The target was a putative monooxygenase from Roseisalinus antarcticus.

Target sequence: MEQPVEQRLVAKITAVPGKEAELGQMLTRLVTDTRSEEGCLRYDLYQDPDDAGTWIFVENWASYEIWQKHVNGPGFQAFKKAIVGIAATGPYKFDDFA

Starting binder sequence: MLFEYEFPSEDEARRFYRNVRRIAERLGIAVNGSDGEAMLQLLVEGKRVAIIPLPGRDARRLSAEEIERIAREALRLLRR

The predicted pose of the binder on its target:
Amino acid sequence: MEQPVEQRLVAKITAVPGKEAELGQMLTRLVTDTRSEEGCLRYDLYQDPDDAGTWIFVENWASYEIWQKHVNGPGFQAFKKAIVGIAATGPYKFDDFA
Amino acid sequence: MLFEYEFPSEDEARRFYRNVRRIAERLGIAVNGSDGEAMLQLLVEGKRVAIIPLPGRDARRLSAEEIERIAREALRLLRR
Repeated sequence: MEQPVEQRLVAKITAVPGKEAELGQMLTRLVTDTRSEEGCLRYDLYQDPDDAGTWIFVENWASYEIWQKHVNGPGFQAFKKAIVGIAATGPYKFDDFA
Repeated sequence: MLFEYEFPSEDEARRFYRNVRRIAERLGIAVNGSDGEAMLQLLVEGKRVAIIPLPGRDARRLSAEEIERIAREALRLLRR
């Protein structure tokens, strides 16, 4: 039986200037919610210490299909709508680390 | 690629971050900043530091050996 291939990725998001604290609160909630999703093995948030508006997610998912379900799921889609006017760029995958 | 380092304290993680940044800058390695220009994304969360090599302007990533060499020097400086 073929085993699913764990997906490991890094994603970046940046705030509209002046929206850093608001985006940060939304990202903290996203992290909490996403960590409870089936197949989410890691969902950690890093920040650039010299740029309060730049965050990087480090994500591990049990399979590509599970990651696709997260990206296309109602929770993440609601998040994407909520950040209009708050996030300047992203969230977008900018590197794979596996 | 992702390189992660964990420390006993946030102070040590921040000192390691600063050491890596200082070494990279001395070597002419662009740290953080604009996409497409940065050669390293250098990040902190609590007691952890993450280093992500990026292609920069030359579309060439630093190798794992080059990253490990910078990290080893940054770790040696923590003992001071």

Every structure described here, and every gain, loss or retention of binding, was computed rather than measured.

## Variant 1: R21A/G33Q

In the starting binder, the first reference, helical Arg21 formed a salt bridge with target Asp50, and loop residue Gly33 grazed target Lys12. Compared with this reference, R21A/G33Q was predicted to be far worse. No reliable complex emerged. Losing the charge pair or stiffening the glycine loop could have been responsible.

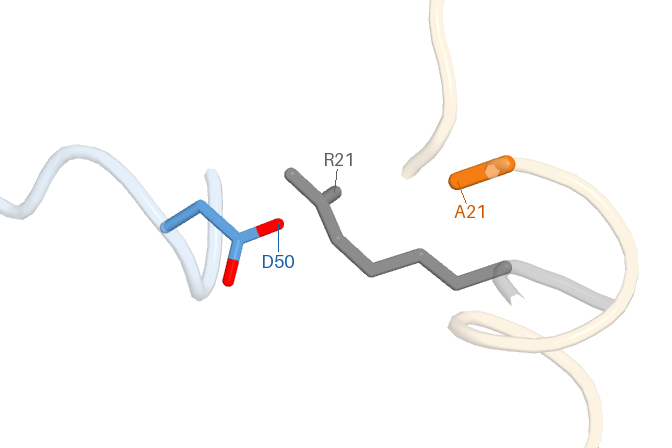
R21A near target Asp50, with the old side chain gray, the new one orange and target residues blue. Here and below, any dashes link polar atoms that lie close in one sampled model; a bond that most other predictions lack is treated as absent in the text.

## Variant 2: L2T/A50L

The binder's Leu2 lay against target Val58 and Phe97, and Ala50, in its third strand, against target Tyr46. The variant performed far better in the prediction and became the reference. The binder shifted, leaving Thr2 only brushing target Val10 and Val58, while Met1 gained a backbone hydrogen bond to target Asp96. Leu50 may have covered the Tyr46 ring more fully than alanine could, although neither swap was tested alone.

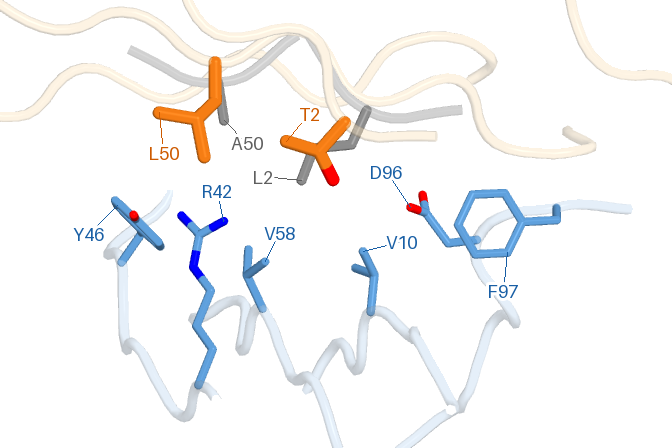
L2T/A50L among target Val10, Arg42, Tyr46, Val58, Asp96 and Phe97.

## Variant 3: T2K/L50W

These swaps replaced the binder's lightly engaged Thr2 and the Leu50 resting on target Tyr46. Together they appeared strongly unfavorable to modelled binding. Trp50 still met Tyr46, but the binder lost the Met1 bond to target Asp96 and the Glu4 salt bridge to target Arg42. The larger side chains may have displaced its N-terminal segment.

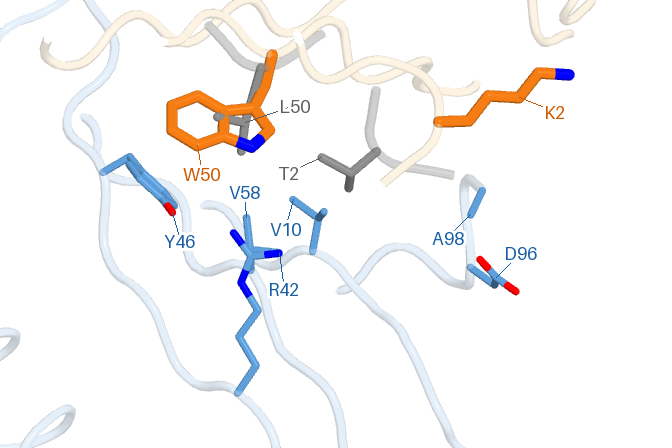
T2K/L50W with target Tyr46, Asp96 and Ala98.

## Variant 4: M1R/L54R

Binder Met1 bonded through its backbone to target Asp96, and loop residue Leu54 leaned on target Phe94. The variant was expected to bind much less tightly than the reference. Arg1 found no lasting partner. Arg54 kept the Phe94 contact but brought a positive charge close to target Lys12, a likely source of repulsion.

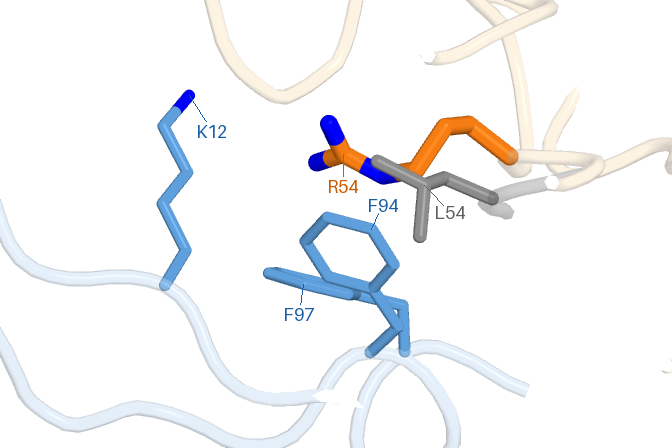
L54R beside target Lys12, Phe94 and Phe97.

## Variant 5: Y17F/I67V

Binder Tyr17 rested on target Pro49 and hydrogen-bonded to target Asp50, whereas Ile67, in the second helix, had no persistent target contact. The pair was predicted to be better and was carried forward as the new reference. Phe17 kept the proline contact, so the hydroxyl seemed dispensable. Binder Thr2 gained a hydrogen bond to target Asp96, and binder Val44 settled against Pro49. Val67 remained off the interface, and the credit could not be divided.

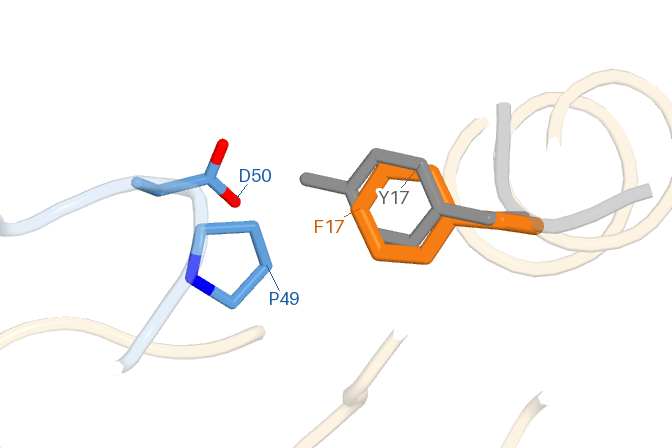
Y17F beside target Pro49 and Asp50.

## Variant 6: L43G/L54I

Leu43, in the binder's second strand, contacted target Tyr46 and Ile56, while Leu54 met target Phe94. The variant's computed performance fell far below the reference's. The binder docked differently, with Gly43 skimming target Phe94 and Asp95 and Ile54 against Tyr46. Removing a central hydrophobic side chain plausibly loosened the original fit.

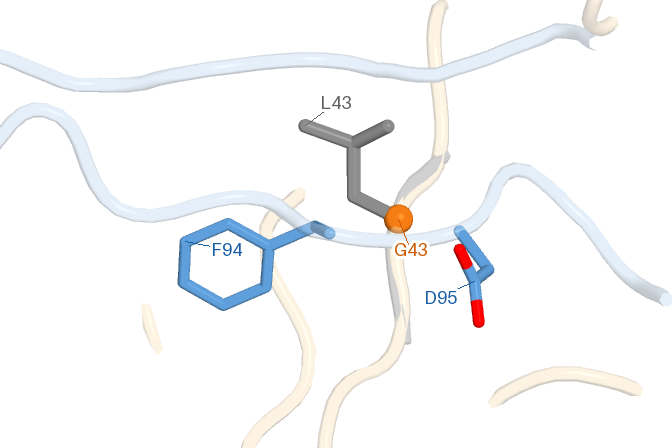
L43G with target Phe94 and Asp95, the old binder superimposed on the new pose.

## Variant 7: S34P/Q41L

Binder Ser34 touched target Thr14 and hydrogen-bonded to target Asp51. Binder Gln41 bonded to target Lys12 and Asp48 and lay against target Ile56. The swaps seemed highly unfavorable to predicted binding, and the binder could not be placed with confidence. Neither new side chain could form hydrogen bonds, which probably suited this charged patch poorly.

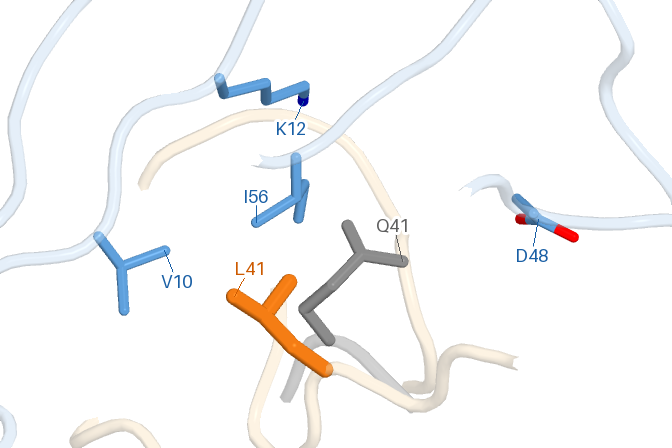
Q41L among target Val10, Lys12, Asp48 and Ile56.

## Variant 8: E45N/L77R

The binder's Glu45 lay along target Tyr46, and its helical Leu77 made no sustained contact with the target. Predicted binding was much weaker than for the reference, with no dependable pose. Arg77 might have disturbed the binder's own fold, but the shortening at position 45 could also have contributed.

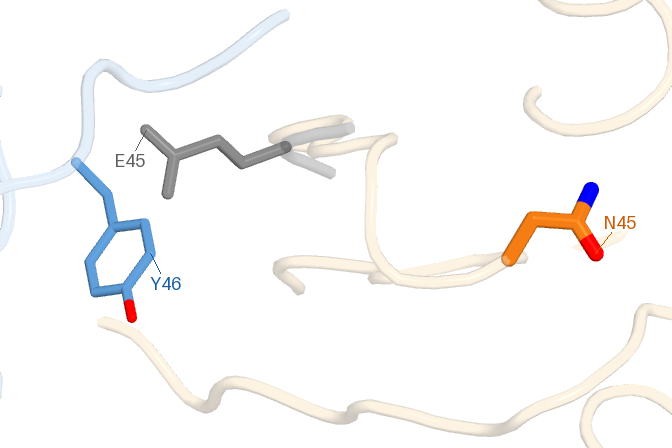
E45N near target Tyr46, the variant superimposed on the reference pose.

## Variant 9: E45N/L54I

Here the swaps changed binder Glu45, beside target Tyr46, and binder Leu54, beside target Phe94. The computed result was far worse than the reference, and the docking was again uncertain. Isoleucine branches closer to the backbone than leucine and may have fitted the loop poorly, though its effect was not isolated.

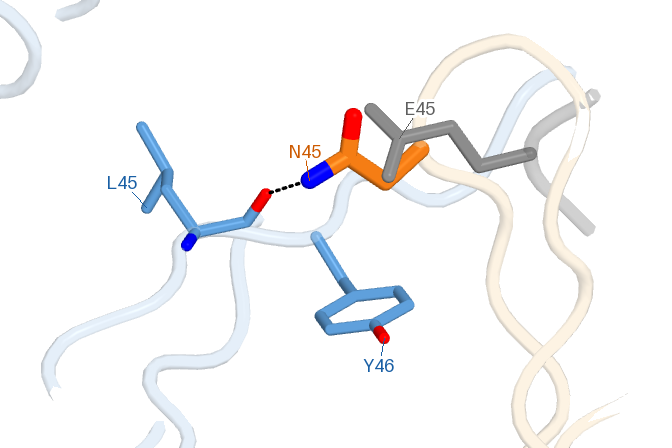
E45N beside target Leu45 and Tyr46.

## Variant 10: L43G/E45N

Binder Leu43 and Glu45 both touched target Tyr46, with Leu43 also reaching target Ile56. This variant was modelled to perform worse than the reference. In a shifted pose, Gly43 kept only glancing contacts, Asn45 bonded to the backbone of target Leu45, and binder Met1 and Thr2 released target Asp96. The decline was smaller than in the earlier pairings of either swap, suggesting that the new pose partly compensated.

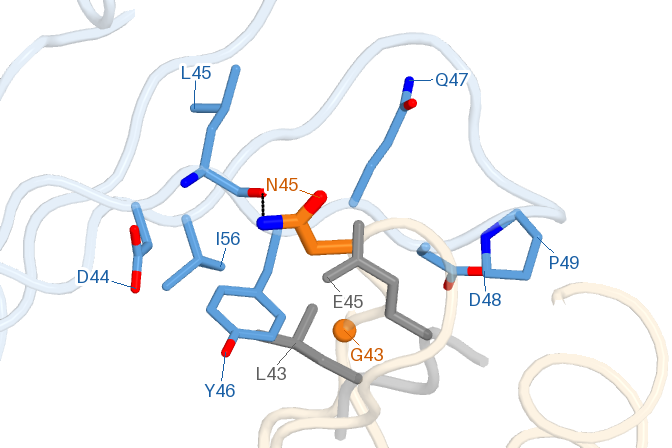
L43G/E45N along target residues Asp44 to Pro49, with Ile56.

## Variant 11: G33S/S34P

The backbone of binder Gly33 hydrogen-bonded to target Lys12 and Asp48, and Ser34 engaged target Thr14 and Asp51. The swaps appeared very detrimental to computed binding. Ser33 retained the Lys12 bond but not the one to Asp48, and Pro34 lost steady contact. Both residues allow fewer backbone conformations than those they replaced, which probably reshaped the loop.

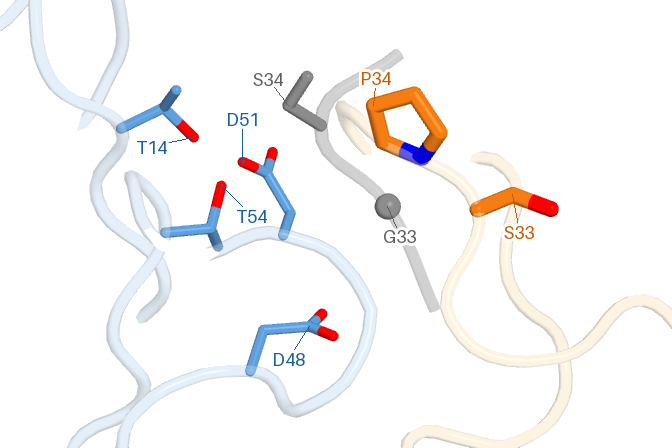
G33S/S34P with target Thr14, Asp48, Asp51 and Thr54.

## Variant 12: R21D/V44W

Binder Arg21 paired with target Asp50, and binder Val44 sat against target Pro49. The variant was expected to bind far more weakly than the reference and yielded no trustworthy complex. Asp21 would face a like charge, and tryptophan may have been too bulky beside the proline.

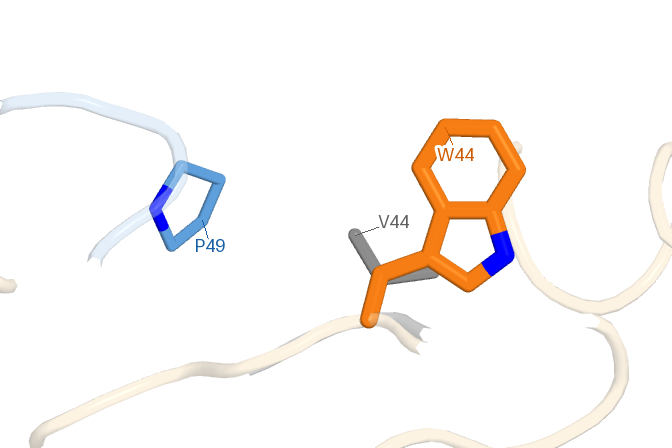
V44W near target Pro49, the variant superimposed on the reference pose.

## Variant 13: G33K/Q41V

Binder Gly33 and Gln41 shared target Lys12 and Asp48 as hydrogen-bond partners. Relative to the reference, the prediction was far worse, with no well-defined placement. Valine could not replace the glutamine's amide, and a lysine at position 33 may have strained the loop or repelled Lys12.

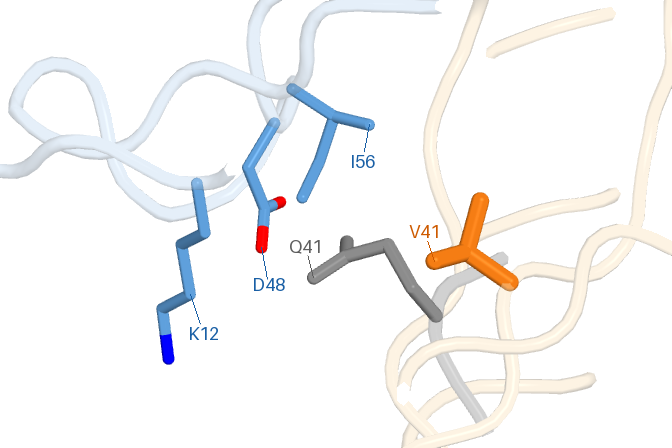
Q41V with target Lys12, Asp48 and Ile56.

## Variant 14: I52M/R61S

The binder's Ile52 contacted target Val10, and its Arg61 hydrogen-bonded to the backbone of target Asp95. The variant performed much worse than the reference in the model. Met52 reached both Val10 and target Ile56, but Ser61 made no stable contact, and binder Val44 left target Pro49. Serine was probably too short to stand in for arginine, and flexible methionine may have fitted less firmly.

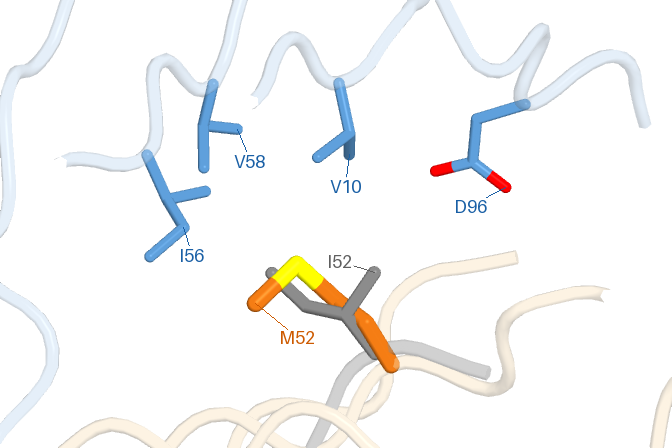
I52M among target Val10, Ile56, Val58 and Asp96.

## Variant 15: S34P/E45R

Binder Ser34 engaged target Thr14 and Asp51, while binder Glu45 bordered target Tyr46. The combination seemed unfavorable to predicted binding. Pro34 touched both of serine's partners but lacked its hydrogen bond. Arg45 stayed on Tyr46 and bonded to the backbone of target Leu45, while binder Val44 lost target Pro49. The retained packing may explain why the decline was milder than in the other Pro34 variants.

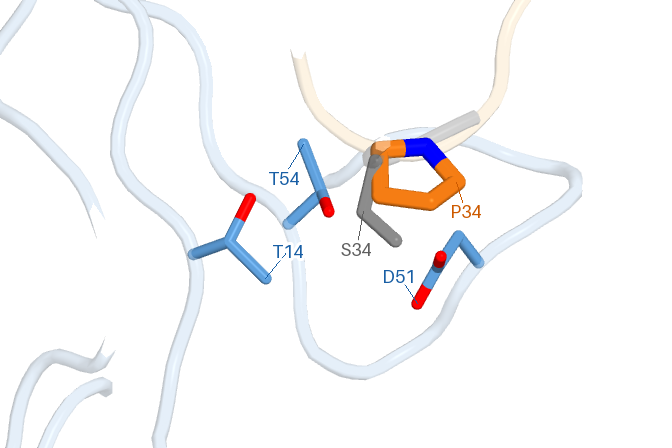
S34P with target Thr14, Asp51 and Thr54.

## Variant 16: T2Q/L42R

Binder Thr2 held target Asp96 through both backbone and side chain, and binder Leu42 only brushed target Pro49. Modelled binding was far weaker than the reference's, and no convincing pose was found. Glutamine may have been too long to reproduce threonine's geometry, while arginine could have unsettled the binder's second strand.

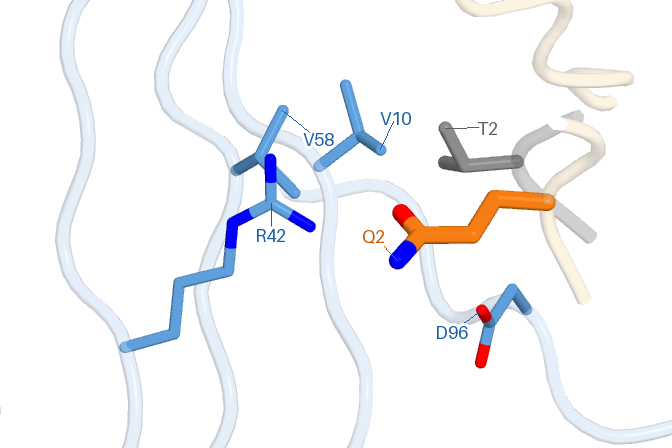
T2Q among target Val10, Arg42, Val58 and Asp96.

## Variant 17: T2R/V44S

These swaps replaced binder Thr2, bonded to target Asp96, and binder Val44, resting on target Pro49. The computed outcome was far worse than the reference. Arg2 touched target Val58 and Phe97 and bonded to target Leu9, Glu59 and Asn60, but it lay near the like charges of target Arg8 and Arg42. Ser44 lost the proline contact. The new bonds apparently did not repay the repulsion and the lost interactions.

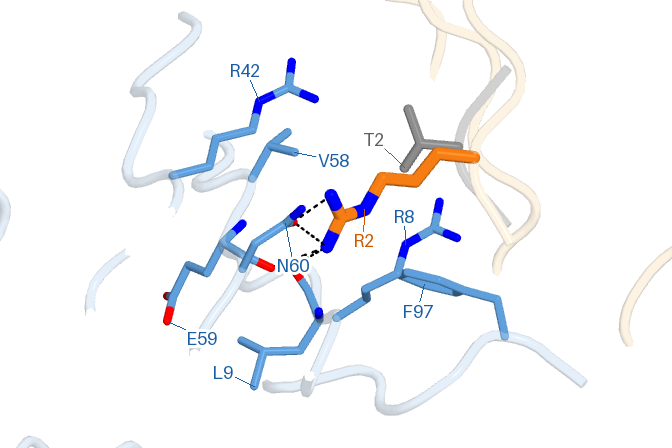
T2R among target Arg8, Leu9, Arg42, Val58, Glu59, Asn60 and Phe97.

## Variant 18: S34T/L50M

Binder Ser34 contacted target Thr14 and Asp51, and binder Leu50 covered target Tyr46. The variant was predicted to perform far below the reference. Thr34 made only faint contacts, although Met50 touched both Tyr46 and target Val58. Binder Gly33 lost its bond to target Asp48, and binder Thr2 its hold on target Asp96. Even these conservative swaps seemed to disturb a close fit.

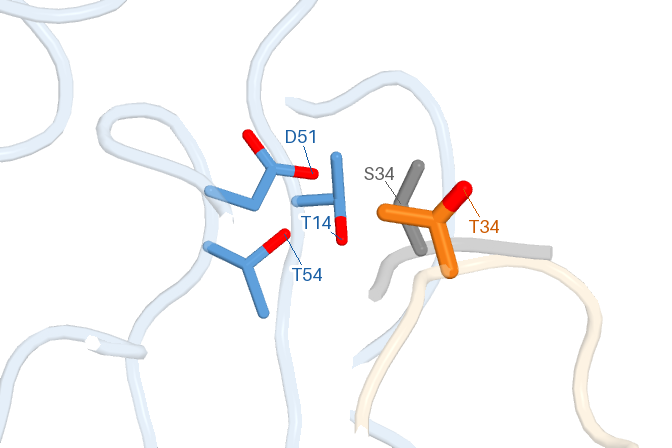
S34T with target Thr14, Asp51 and Thr54.

## What the target favored

The best design was variant 5, carrying L2T/Y17F/A50L/I67V. It was predicted to bind far better than the starting binder, with a confidently modelled interface.

Final binder sequence: MTFEYEFPSEDEARRFFRNVRRIAERLGIAVNGSDGEAMLQLLVEGKRVLIIPLPGRDARRLSAEEVERIAREALRLLRR

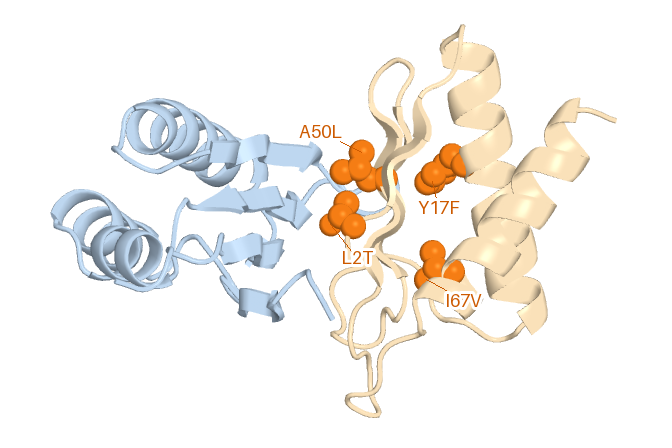
The final complex, with the target pale blue, the binder pale orange and side chains that differ from the start as orange spheres.

Because swaps came in pairs, preferences at single positions remained inferences. The predictions favored medium-sized hydrophobic residues over the target's strands: binder Leu43 and Leu50 on Tyr46, Ile52 on Val10, and Leu54 on Phe94. Target Pro49 was well served by binder Phe17 and Val44, and Tyr46 also by binder Glu45.

Around this center, they favored closely matched polar groups. Binder Gly33, Ser34 and Gln41 supplied hydrogen bonds to target Lys12, Asp48 and Asp51. A small, polar Thr2 suited target Asp96, and the long Arg61 reached the backbone of target Asp95. Binder Glu4 and Arg21 complemented target Arg42 and Asp50, respectively.

The predictions argued against long side chains at binder position 2, tryptophan at 44 or 50, removal of the Leu43 side chain, and changes to the Gly33–Ser34 loop. They also disfavored new positive charge near target Arg8, Lys12 or Arg42, and negative charge facing target Asp50.